The target was a putative DOPA-dioxygenase family protein from Vibrio.

Target sequence: MFHAHVYFALNNVQGAKDFHAQIRRERSDVTAIFPLVERLVGPHKMPMFELHFEDNSKGIIEWLDENRGKMPVLIHPVSHEHLLDHTERAIWLGQELGIFEETLS

Starting binder sequence: SSRVIKEAASILKSGDKVALDELFEEAFLDLKKVLGGMSRKQIASILKSYGVSPERQDIFIRKFEAWVEFYNKYLQ

Modelled complex:
């Protein structure tokens, strides 16, 4: 089980909406996709939307990288080790923004 | 209201994954109001009463639990 977070600037809400719709349309291996959060929440340093997938057996990570444009993407496993999941176990596509680590400890 | 659950059951029986995602995006608060506090077994029994297969009951329940977690984490 993995979470992905697609980050966007507030001047690119439309680009994020377009990518969100594309994911929903093209990726049946996404088990859940959530609305854009147009403010800073939790550990996230930019506005983002979240999606879930089980594994990379159908190439979703490569697909996300090919289709995200300039929007950074954080991909991480899900466990009880939240800080480790978002740091040592995380994959960044594009710019590595980091996270507010203090929110996860 | 039972209206949102009937709609969910109809979508689940059709197998339309996009429509299911759209239902959650549009009506999650209504789903939470009806189903919040229920066990997996209680939700499964309701879906079974509308003719939803066990496999598709599980699809719905897992998505509902993920939306509850997302809502609690970011939206309340």
């Amino acid at each position: 089980m993995f979470h992905a977070h697609v980050y966007f600037a507030l001047n690119n809400v439309q680009g994020a909406k377009d990518f969100h719709a594309q994911i929903r349309r093209e990726r049946s291996d996404v088990t859940a996709i959530f609305p854009l959060v147009e403010r800073l929440v939790g550990p996230h340093k930019m506005p983002m939307f979240e999606l879930h997938f089980e594994d990379n057996s159908k190439g979703i990570i490569e697909w996300l990288d090919e289709n995200r444009g300039k929007m950074p993407v954080l991909i991480h496993p899900v466990s009880h080790e939240h800080l480790l999941d978002h740091t040592e176990r995380a994959i960044w596509l594009g710019q590595e923004l980091g996270i507010f680590e203090e929110t996860l400890s | 209201s039972s209206r949102v659950i009937k709609e969910a059951a109809s979508i689940l029986k059709s197998g339309d994954k996009v429509a299911l995602d759209e239902l959650f995006e549009e009506a999650f608060l209504d789903l939470k109001k009806v189903l919040g506090g229920m066990s997996r077994k209680q939700i499964a029994s309701i879906l079974k009463s509308y003719g939803v297969s066990p496999e598709r009951q599980d699809i719905f329940i897992r998505k509902f639990e993920a939306w509850v977690e997302f809502y609690n984490k970011y939206l309340q």

All structures and outcomes described here were computed predictions, assessed at the binding interface, and none was measured.

## Variant 1: W67Y

The W67Y variant ranked far worse than its parent, the starting design. W67, in binder helix 4, had rested against target F34 and P35, whereas the tyrosine variant could not be placed reliably on the target. The smaller, more polar ring probably covered this nonpolar patch less well than the indole.

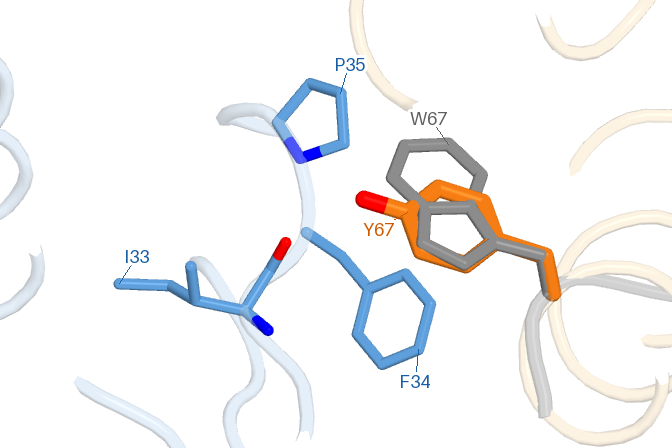
W67Y overlaid on the parent's pose near target I33, F34 and P35, with the old side chain gray, the new one orange and target residues blue. In every panel, a dashed line is a polar contact in that particular model; the text goes by what most predictions agree on, which may be fewer bonds.

## Variant 2: A66Y

With A66Y, the binder came out far behind in the prediction. A66 in helix 4 had only grazed target F34 and H52, and the variant had no dependable binding pose. The space beside those rings may have been too tight for tyrosine.

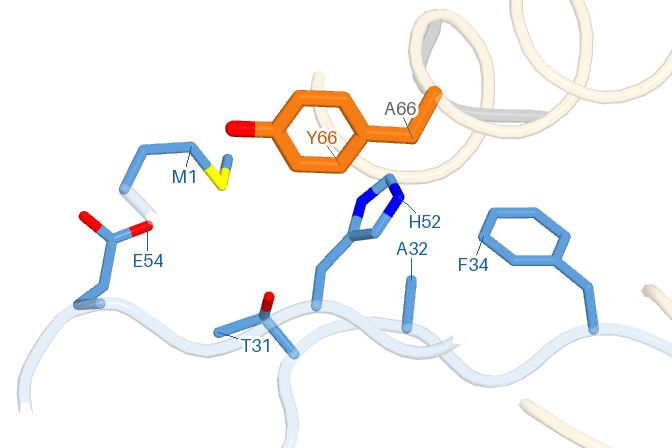
A66Y overlaid on the parent's pose, with target M1, T31, A32, F34, H52 and E54.

## Variant 3: F70V and L75Q

Together, F70V and L75Q ranked far worse than the parent. In helix 4, F70 had lain against target F34 and E50, while L75 had brushed target R39. The variant's placement was uncertain. Loss of the aromatic ring was a plausible cause, but the two swaps were not tested separately.

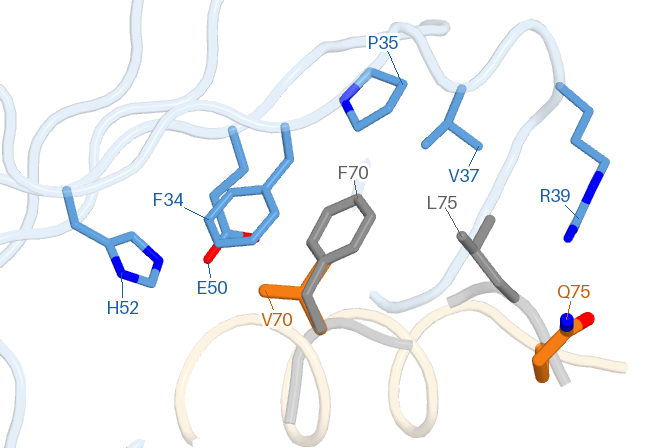
F70V and L75Q with target F34, P35, V37, R39, E50 and H52.

## Variant 4: W67M

The W67M swap left the design far behind the parent. The tryptophan's contacts with target F34 and P35 again gave way to an unresolved binding mode. Since neither tyrosine nor flexible, nonpolar methionine could substitute, the patch appeared to favor a broad, rigid ring system.

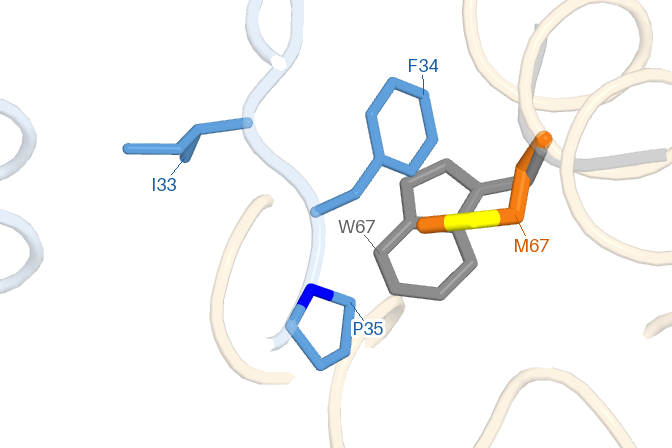
W67M overlaid on the parent's pose, with target I33, F34 and P35.

## Variant 5: A66G

A66G ranked worse than the parent. It removed the methyl group that had lightly met target F34 and H52, and no reliable pose emerged. Glycine may have both vacated a small space and loosened helix 4, as it supports helices less well than alanine.

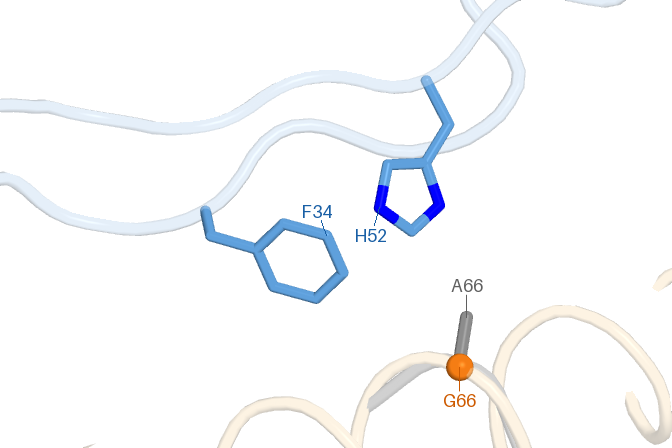
A66G overlaid on the parent's pose, with target F34 and H52.

## Variant 6: D21L

The D21L variant came out behind in the prediction. D21, in binder helix 2, had sat against target R24, but with leucine the binder's position was uncertain. A carboxylate probably suited the neighboring positive charge better than a hydrocarbon side chain did.

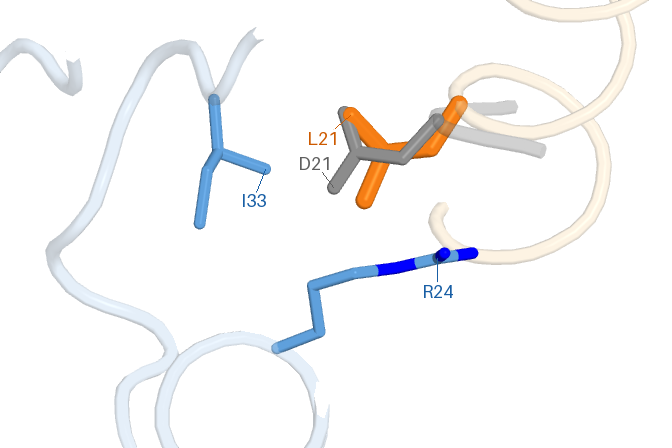
D21L with target R24 and I33.

## Variant 7: M38K

M38K ranked far better than the starting design and became the new parent. Position 38 lay in a binder loop, where neither methionine nor lysine made a consistent contact with the target, so the contacts did not explain the gain. An indirect effect on loop shape or overall charge was possible.

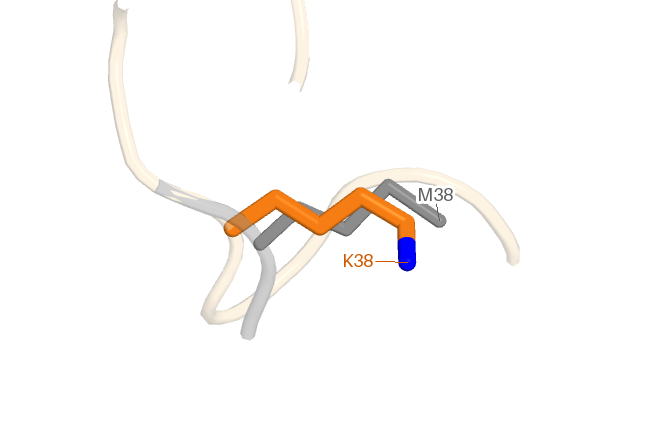
M38K, with no target residue near enough to be drawn.

## Variant 8: K32L

Adding K32L left the ranking about the same, and the swap was not kept. Neither side chain at this helix 2 position engaged the target consistently, which may be why losing the charge mattered little.

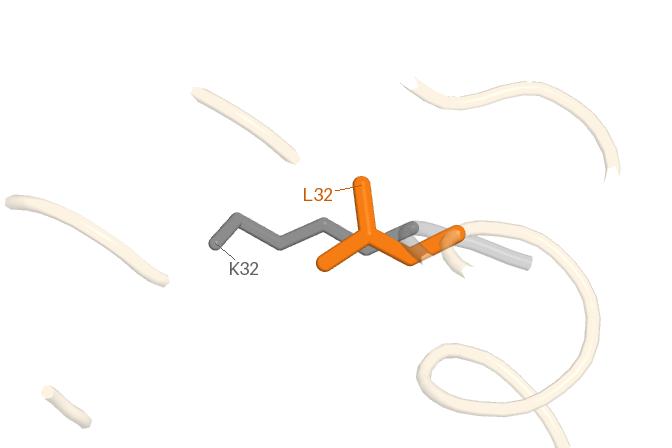
K32L, with no target residue within drawing range.

## Variant 9: V18T and K63T

The variant combining V18T and K63T came out roughly level with the parent and was not carried forward. V18 in helix 2 had leaned on target R24, and K63 in helix 4 had hydrogen-bonded to the backbone of target T31. Neither threonine held a lasting contact, while binder F70 gained one with target V37. The lost interactions were perhaps minor, or were offset by the new one.

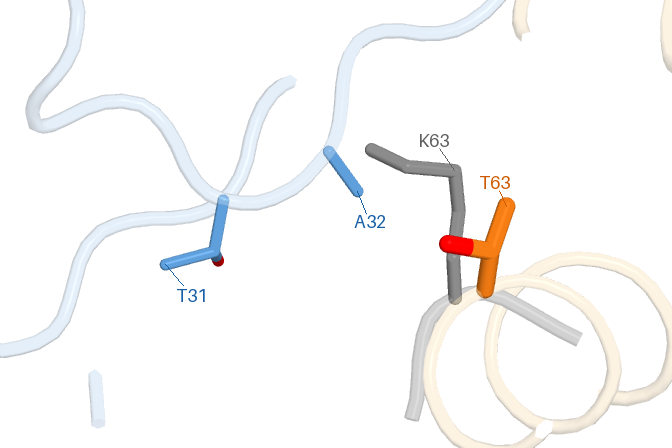
K63T with target T31 and A32.

## Variant 10: A66M

A66M ranked far worse than the parent. The alanine had skimmed target A32, F34 and H52, whereas methionine pressed against H52 alone. Taken with the tyrosine and glycine variants, this suggested that a small, helix-favoring residue let helix 4 sit close to the target.

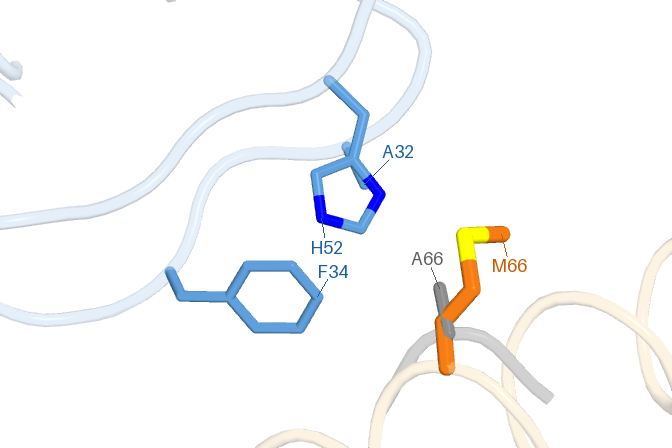
A66M with target A32, F34 and H52.

## Variant 11: E26D and K63M

With E26D and K63M, the design came out ahead in the prediction, and both swaps joined M38K in the parent. Position 26 in helix 2 had no persistent target contact before or after. At binder position 63, the hydrogen bond to the target T31 backbone gave way to a glancing contact with that residue. The bond thus appeared dispensable, but the contacts did not explain the gain, and neither swap could be credited alone.

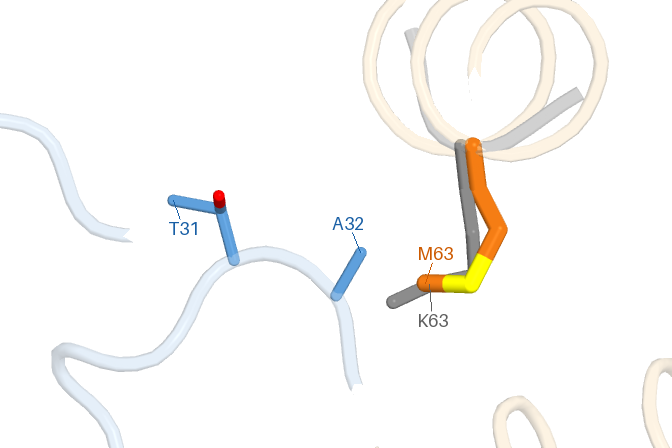
K63M with target T31 and A32.

## Variant 12: D21A

The D21A swap ranked far worse than the new parent. There, D21 had both lain against target R24 and formed a salt bridge with it, while the short, neutral alanine scarcely reached the arginine. As with leucine, removal of the negative charge was the likely cost.

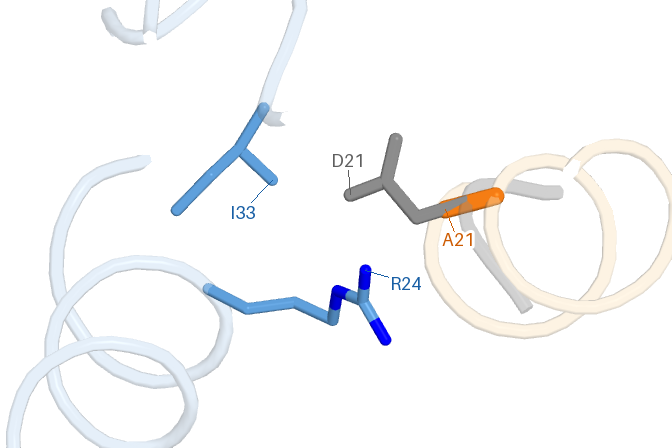
D21A with target R24 and I33.

## Variant 13: L31F

L31F made no clear difference to the ranking, so the parent was retained. Neither residue at this helix 2 position held a contact with the target. Binder M63 newly settled against target A32, without evident benefit.

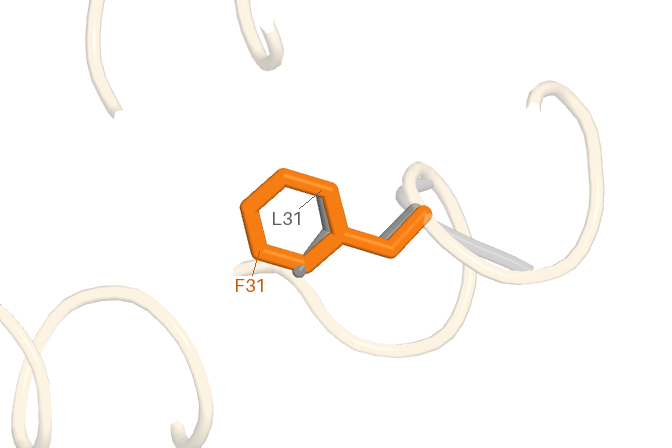
L31F, with no target residue close enough to show.

## Variant 14: K17L and F70L

Pairing K17L with F70L put the design far behind in the prediction. In the parent, K17 of helix 2 had hydrogen-bonded to the backbone of target V30, and F70 had covered target F34, P35 and E50. The variant yielded no trustworthy pose. Leucine offers neither a side-chain hydrogen-bond donor nor an aromatic face, and either loss could have been responsible.

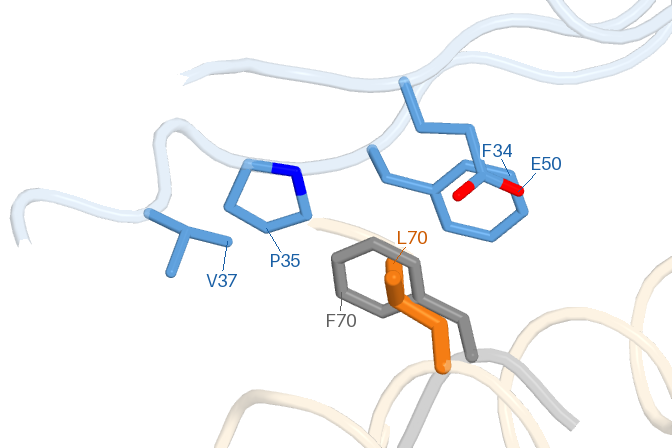
F70L with target F34, P35, V37 and E50.

## Variant 15: F70M and L75E

The combination of F70M and L75E ranked far worse than the parent. Binder M70 kept the contacts with target F34 and E50 but lost P35. Binder E75, like the leucine before it, only brushed target R39 and formed no salt bridge. A new salt bridge between binder K73 and target E50 did not make up the deficit. Every variant lacking F70 had fared poorly, which pointed to the ring, although each carried a second swap.

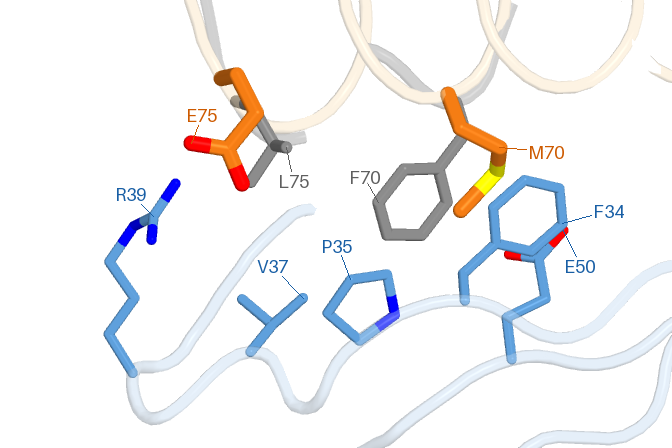
F70M and L75E with target F34, P35, V37, R39 and E50.

## Variant 16: E25R

E25R came out behind the parent. E25 in helix 2 had formed a salt bridge with target R24 and rested on target P35. Arginine lost both interactions and brought a positive charge close to R24, probably turning attraction into repulsion.

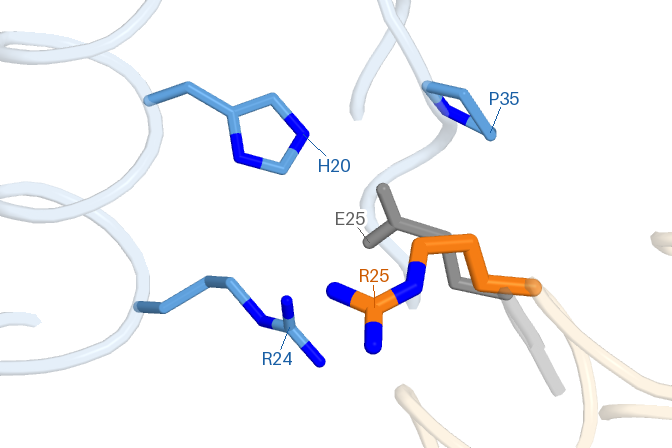
E25R with target H20, R24 and P35.

## Final design and target preferences

The best design overall was variant 11, carrying E26D, M38K and K63M. It ranked far better than the starting design, and its interface was predicted with confidence.

Final binder sequence: SSRVIKEAASILKSGDKVALDELFEDAFLDLKKVLGGKSRKQIASILKSYGVSPERQDIFIRMFEAWVEFYNKYLQ

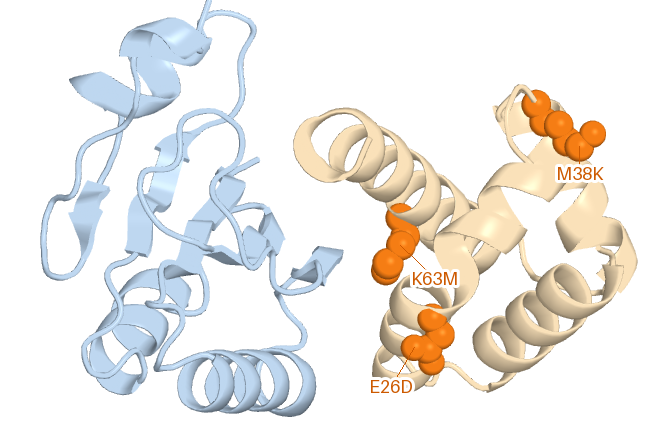
The final complex, with the target pale blue, the binder pale orange and side chains that differ from the start shown as orange spheres.

The predictions favored a binder that presented aromatic side chains from helix 4 to target F34 and P35. Tryptophan was preferred at position 67 and, on the less direct evidence of paired swaps, phenylalanine at 70. Beside them, position 66 was best as alanine. Binder Y74 lay against target V41, H44 and M48, hydrogen-bonded to H44 and E50, and made a backbone hydrogen bond to R39. It looked like a further anchor, but was never varied.

On helix 2, the predictions favored acidic residues at 21 and 25, both paired with target R24. Binder V18 also met R24, and K17 bonded to the target V30 backbone, though neither was tested alone. Lysine at loop position 38 gave the largest predicted gain, for reasons the contacts left open, and position 63 did not appear to need its hydrogen bond.

The changes to avoid, by these predictions, were smaller or nonaromatic replacements for binder W67 and probably F70, bulky residues or glycine at 66, and removal or reversal of the negative charges facing target R24.